Side-chain substitutions in a minibinder against a BppU N-terminal domain-containing protein

The surface this binder covered consisted mostly of β-strands, together with a few loops and the stretch near the target's N terminus. The target was a bacterial BppU N-terminal domain-containing protein, possibly represented here by a single domain. All structures and binding effects below are model predictions, and experiments might show something different.

Target sequence: MPANEIHVDDVGTKVLVTVKDGTAAVNVSAATAEGAKQIIIKKPTKDTMTKTAVFNSDGTDGKIYYTIVSGDFDEAGTYKIQGKVVISDGTFYTDIQSFKVHRNL

Starting binder sequence: DDLYPNSLLMQVEMTKPSGNILIIEQEFDEKSGLVRYKVEFIDMNDGGKRHILISPPIKSSKDIKKFEKEQDAFFESLD

Predicted complex (target, then binder):
Amino acid sequence: MPANEIHVDDVGTKVLVTVKDGTAAVNVSAATAEGAKQIIIKKPTKDTMTKTAVFNSDGTDGKIYYTIVSGDFDEAGTYKIQGKVVISDGTFYTDIQSFKVHRNL
Amino acid sequence: DDLYPNSLLMQVEMTKPSGNILIIEQEFDEKSGLVRYKVEFIDMNDGGKRHILISPPIKSSKDIKKFEKEQDAFFESLD
């Protein structure tokens, strides 16, 4: 059975990002302006997606998410992912991570 | 090299409608002052069994590429 459940054309997968400083979740509840919470996903060869995220709760736990829609995972390969939050003190980006999206392997 | 271009880290949890969960995260290692990469897969087709791969503390972008290759082998071993 395939070990990775992320496949091309997946829809409805919840992508939940927890913003952290060291070991602790960051209180991002101040990121309330329009567009102040984003999840940025770079595809292997296609265009980078910038997704408007919402608080999973109220932001005090550092958690923001979006849910995958048709066309988001339309290419197999290694994707890059990064969180972005905007608060009164400035714009903050997380470090970048990668994950694999599989074609029907 | 921009190994840590920002001060913030993240955990990413991807939950499929099936209930299977892929977790990727950057874990701060207080001992080394460096970051470990962690991948966790929760297989709801196998009783919610948890499979985990953790890197040594990451010193360079080469270590990240090495971990990406280790991830491939890790997922293949779960067949």

The 79-residue binder laid its first strand alongside target K14 to K20, pairing backbone to backbone, while other strands, loops and a helix made further contacts. Each trial was built on the running best and compared with it. Substitutions always refer to the binder.

In trial 1, the I24→F/F75→L variant was predicted to bind the target better than the start. Binder F24 lay against target Q97 and F99, as isoleucine had, and its larger ring may have covered them more fully. Position 75, in the helix, exchanged packing against target N4 for a backbone hydrogen bond to it. Neither substitution was tested alone, and both were carried forward.

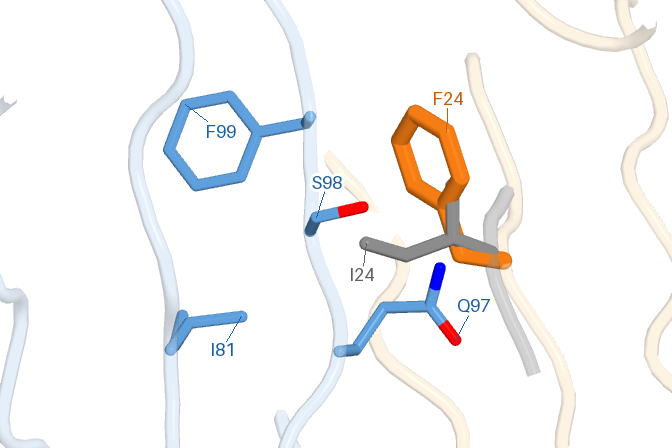
I24→F is shown with target I81, Q97, S98 and F99, with the old side chain gray, the new one orange and target residues blue. These views use one predicted model apiece and draw its polar contacts as dashes; the text counts only contacts that most of the models share.

In trial 2, the predicted effect of L9→D/M14→N/E68→N on target engagement was a large reduction. Binder L9 had paired with the backbone of target K20, M14 had rested on target I6 and F99, and E68 had hydrogen-bonded to target S98. The variant could not be placed reliably, so lost hydrophobic packing is only a possible explanation. It was dropped.

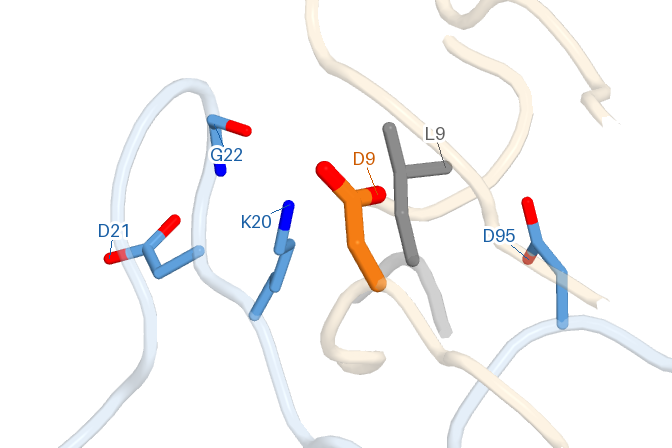
L9→D is shown with target K20, D21, G22 and D95.

The Y37→I/E68→R variant of trial 3 was expected to bind about as tightly as the running best and was not kept. Position 37, on the third strand, only grazed target Q97 before and after. Binder R68 gave up glutamate's hydrogen bond to target S98, suggesting that this bond was dispensable.

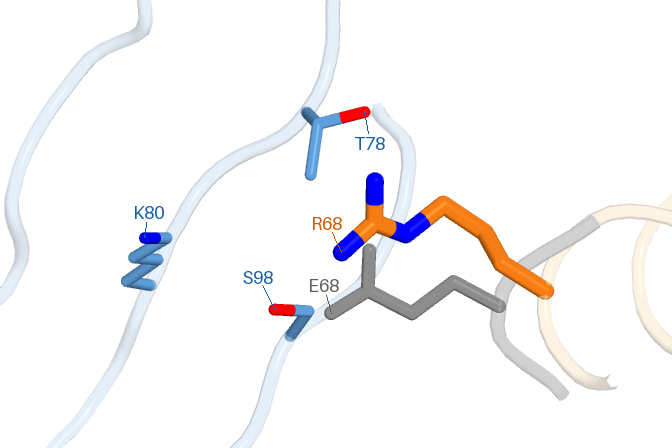
E68→R is shown with target T78, K80 and S98.

In trial 4, E30→F/F41→M was unfavorable for predicted binding and was set aside. Binder positions 30 and 41 still touched target T23 and N4, respectively. Packing shifted elsewhere, with binder F28 leaving target T23, but the contacts offered no clear explanation.

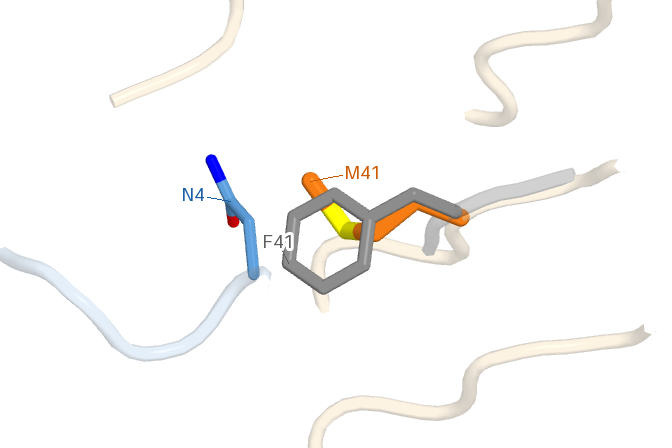
F41→M is shown with target N4.

Following L8→P/Q11→E in trial 5, modelled binding was greatly reduced, and the running best stood. Binder L8, in the loop before the first strand, had nestled against target V19, K20, D21 and F92. Proline kept the backbone bond to target D95 but packed only against target T94, while binder E11 preserved the pairing with target T18. Losing leucine's reach seemed the likelier cause, although the two effects were not separated.

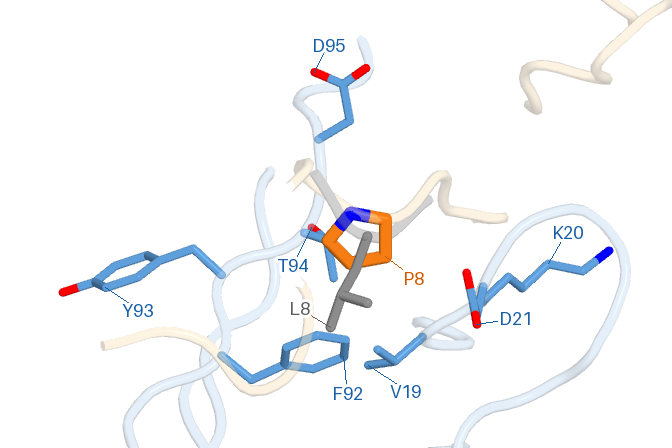
L8→P is shown with target V19, K20, D21, F92, T94 and D95.

In trial 6, the Y4→H/Y37→K variant was predicted to bind worse and was discarded. Binder K37 gained a hydrogen bond to target Q97, but loop position 4 lost its hold on target D95, and binder F24 stopped packing against target Q97. The new bond apparently did not make up for the accompanying losses.

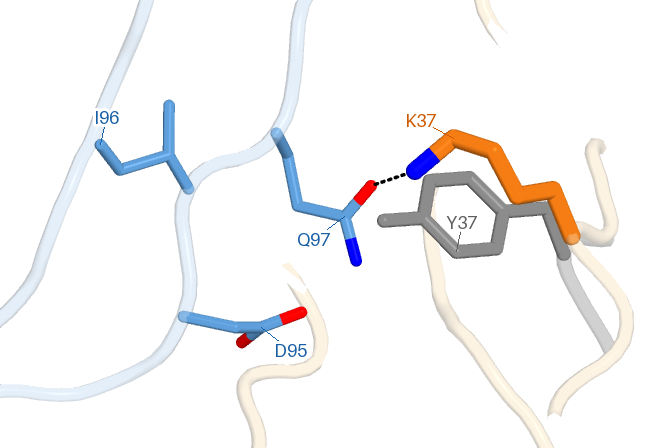
Y37→K is shown with target D95, I96 and Q97.

In trial 7, the computed effect of M10→D/Q11→S on engagement was a steep decline, so neither was kept. Binder M10 had reached from the first strand to target V17, I81, T94 and Q97. Aspartate hydrogen-bonded to the polar T94 and Q97 but abandoned the hydrophobic V17 and I81. Binder S11 still paired with target T18. Stripping water from a charged group is costly, which may have compounded the lost packing.

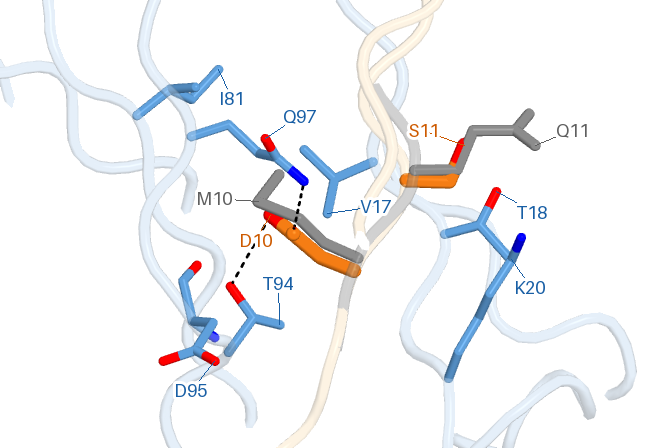
M10→D/Q11→S is shown with target V17, T18, I81, T94 and Q97.

The Q11→K/Q26→S/D79→Q variant of trial 8 was predicted to bind more tightly than the running best. On the second strand, binder S26 traded a hydrogen bond to the backbone of target I96 for bonds to target D95 and Q97. At the binder's C terminus, D79 had sat near the similarly negative target E5, whereas neutral Q79 hydrogen-bonded to it. Binder K11 kept the backbone pairing. Better polar fit and relief of repulsion may both have helped, and all three substitutions were carried forward.

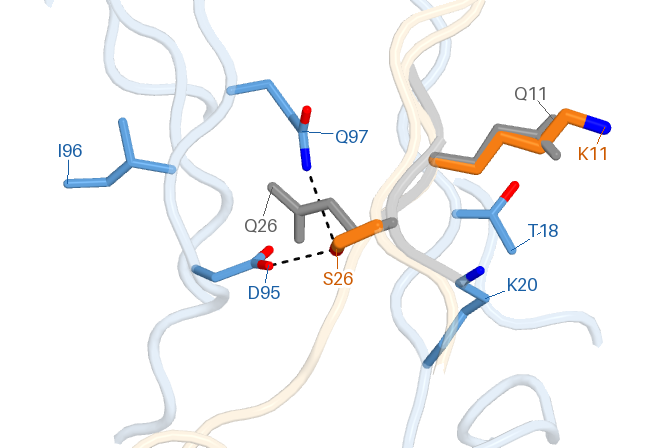
Q26→S/Q11→K is shown with target T18, K20, D95, I96 and Q97.

In trial 9, E13→I/T15→Q/S26→N was strongly unfavorable for predicted binding and was rejected. Positions 13 and 15 stayed paired with target L16 and K14. Binder N26 still bonded to target D95 but lost the links to target K20 and Q97, suggesting that the larger amide fitted less well than serine.

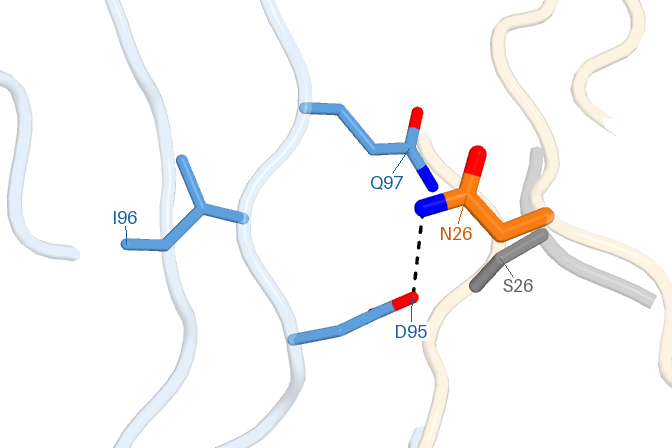
S26→N is shown with target D95, I96 and Q97.

Following V12→F/M14→I/P17→F in trial 10, computed binding fell sharply, and the variant was dropped. Binder F12 added target V17, Q97 and F99 to valine's contact with target I81. However, binder I14 lost target F99, F17 lost target G12, and T15 came unpaired from target K14. Extra bulk may have pried up the end of the strand, so broader contact at one position need not mean a better fit overall.

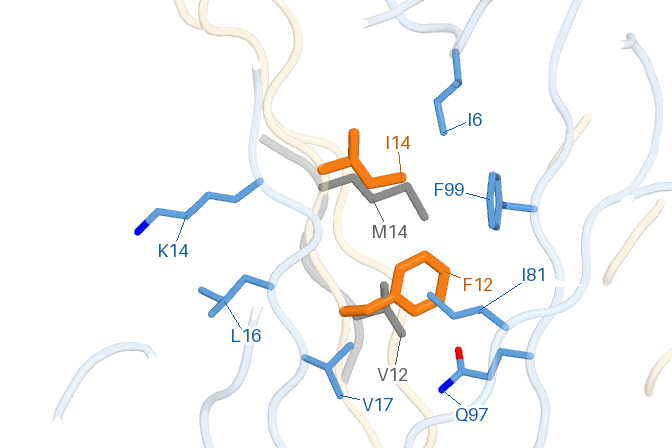
V12→F/M14→I is shown with target I6, K14, V17, I81, Q97 and F99.

In trial 11, the F28→E/E30→K/F41→I variant was predicted to bind worse and was not retained. Binder positions 28 and 30 both let go of target T23, and I41 touched target N4 without also reaching A3. Thinner coverage of these target loops plausibly explained the decline.

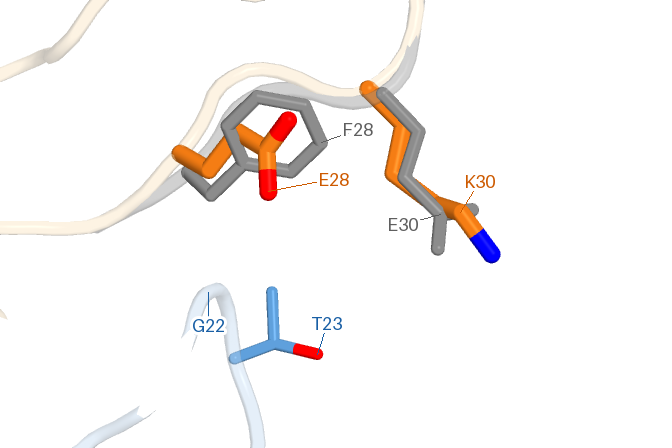
F28→E/E30→K is shown with target G22 and T23.

In trial 12, E68→A/D72→T/L78→I left modelled engagement comparable to that of the running best, which stayed in place. The binder's helix lost its salt bridges to target K80 and K100, while position 78 still only brushed target N4. Such bridges may have added little, since water competes well for charged groups at a protein surface.

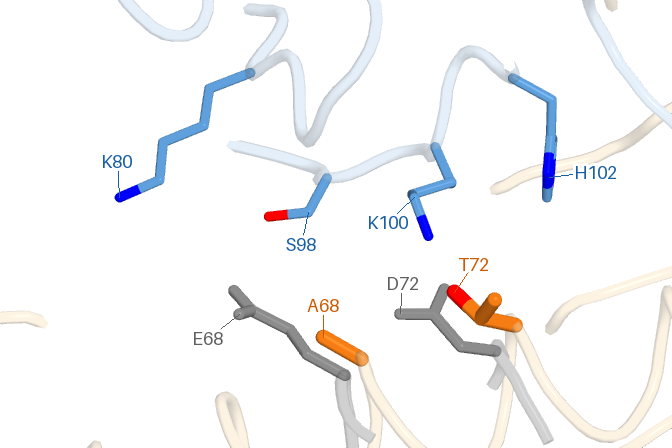
E68→A/D72→T is shown with target K80, S98, K100 and H102.

The L8→E/T15→Y/Y37→M variant of trial 13 was expected to bind less tightly and was set aside. Binder E8 lost leucine's contact with target V26 and brought a negative charge near target D21, probably causing repulsion. Binder M37 had little contact with target Q97, where tyrosine had packed. Any benefit from binder Y15 lying across target K14 and L16 was insufficient to compensate.

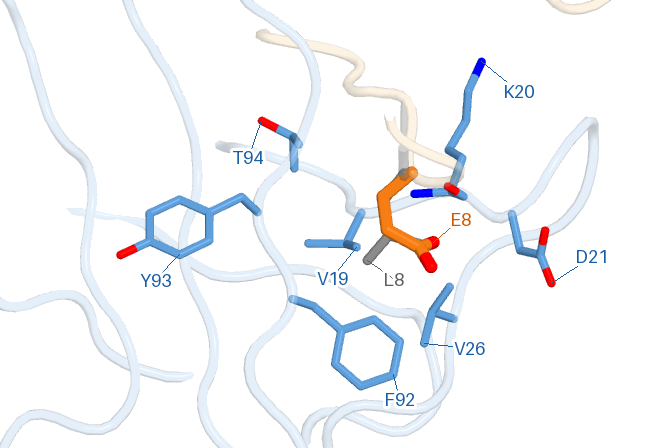
L8→E is shown with target V19, D21, V26 and T94.

In trial 14, M10→H/S26→L was highly unfavorable for computed binding, and neither was kept. Binder H10 hydrogen-bonded to target D95 and Q97 but lost target V17, I81, Q82 and I96. Binder L26 leaned on target D95 without any of serine's hydrogen bonds. Either mismatch could have mattered: a polar group at a largely hydrophobic site, or a hydrophobic group at a polar one.

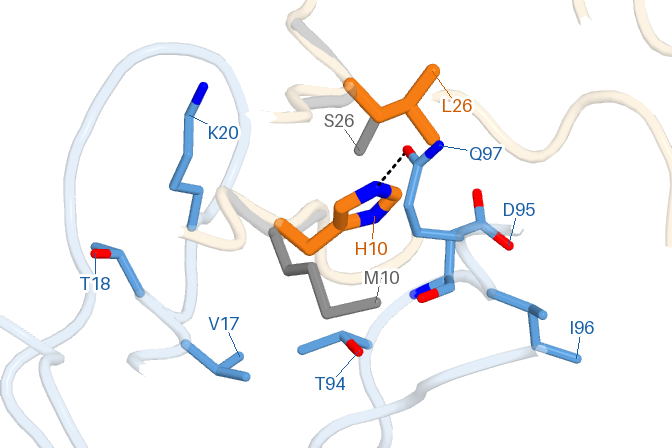
M10→H/S26→L is shown with target V17, K20, T94, D95 and Q97.

Following E13→I/E30→I in trial 15, predicted binding was essentially unaltered, and the running best stood. Binder I13 retained both pairing and packing with target L16, and I30 still touched target T23. Neither glutamate seemed necessary, which pointed toward position 15 or 26 as the source of the loss in trial 9.

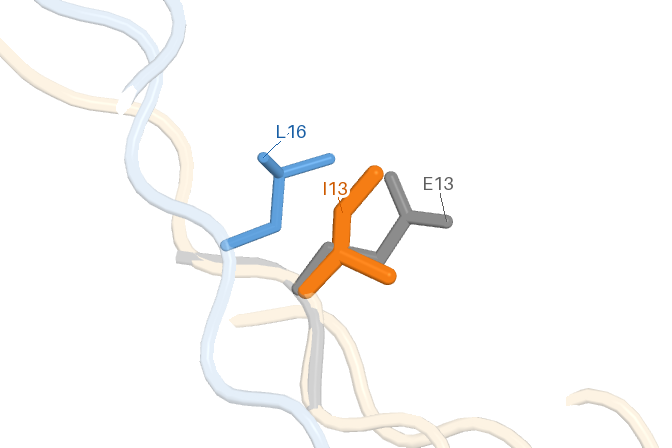
E13→I is shown with target L16.

In trial 16, the E27→I/Y37→R variant was predicted to bind better, and both substitutions were carried forward. Binder R37 replaced packing against target Q97 with a hydrogen bond, while position 27 remained barely within reach of target K20. Lysine had also bonded to Q97 in trial 6, so that bond alone did not guarantee a gain. Arginine's geometry or isoleucine's preference for strands may have contributed.

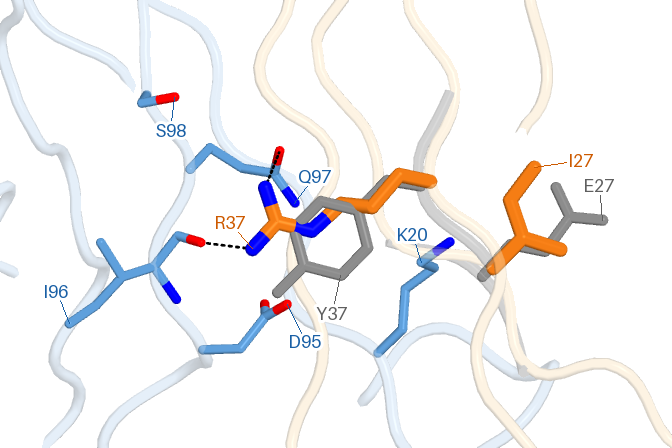
Y37→R/E27→I is shown with target K20, D95, I96, Q97 and S98.

In trial 17, K11→E/K16→L had little computed effect on engagement and was not adopted. Binder L16 exchanged hydrogen bonds to the backbone of target A3 and E5 for packing against target I6, perhaps an even trade. Position 11 stayed paired with target T18 despite the reversed charge, strengthening the suspicion that proline caused the loss in trial 5.

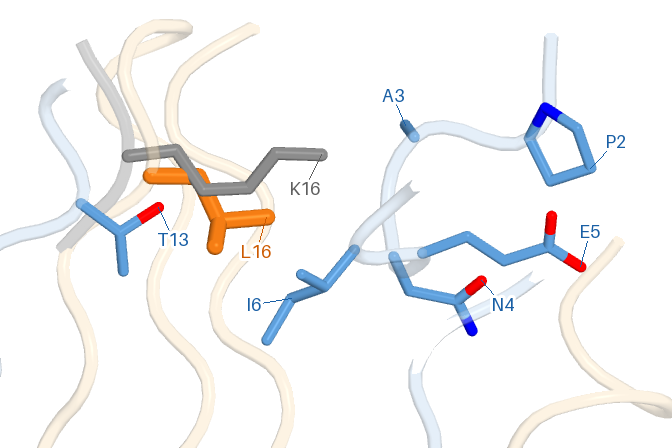
K16→L is shown with target A3, N4, E5 and I6.

The N6→K/M14→F variant of trial 18 was predicted to bind about as tightly as the running best and was not kept. Binder F14 retained target F99 and added target I6, T13 and V15, while loop position 6 lost target Y93. The site evidently had room for a ring, though a gain and a loss could have cancelled.

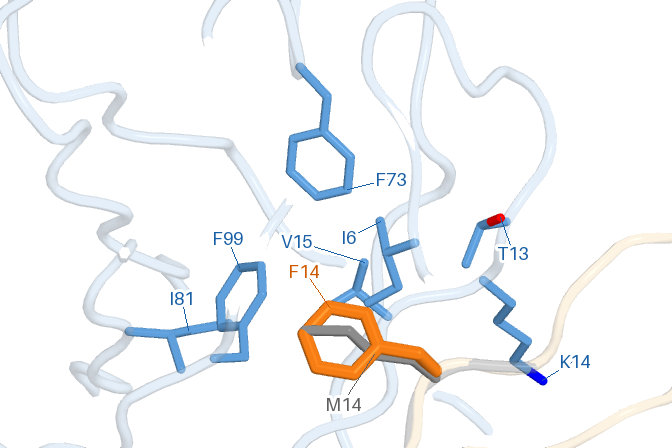
M14→F is shown with target I6, T13, V15 and F99.

The best design overall came from trial 16 and carried Q11→K/I24→F/Q26→S/E27→I/Y37→R/F75→L/D79→Q. It ranked far above the start in predicted binding, and its interface was modelled with confidence.

Final binder sequence: DDLYPNSLLMKVEMTKPSGNILIFESIFDEKSGLVRRKVEFIDMNDGGKRHILISPPIKSSKDIKKFEKEQDAFLESLQ

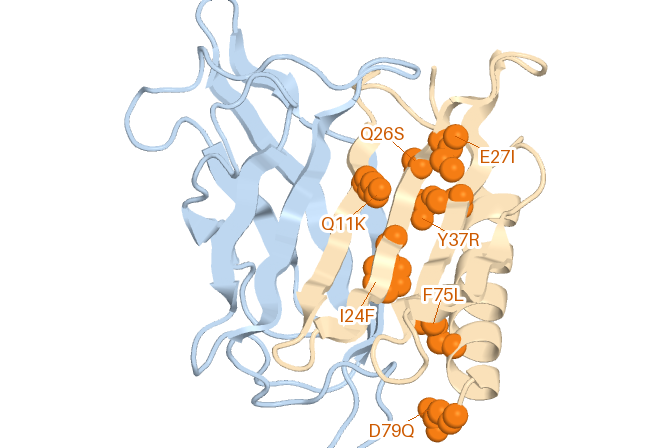
The whole final complex is shown with the target pale blue, the binder pale orange and side chains that differ from the start as orange spheres.

The predictions favored a binder strand paired with target K14 to K20 and supported by hydrophobic side chains: leucine at binder position 8 near target D21 and F92, methionine at 10 reaching target V17 and I81, valine at 12, and methionine or phenylalanine at 14 against target F99. Around target D95 to F99, they favored a binder with phenylalanine at 24, a small hydrogen-bonding serine at 26 and arginine at 37, the last accompanied by isoleucine at 27. At the edges, the preferred binder kept phenylalanines at 28 and 41 against target loops, with leucine at 75 and neutral glutamine at 79 near target N4 and E5.

Binder positions 11 and 13 and the helix's salt bridges appeared more forgiving. The predictions disfavored proline or glutamate at 8, polar replacements at 10, larger residues in place of serine at 26, and combinations that disturbed the paired strand. Because substitutions always came in groups, each of these single-position preferences remains an inference.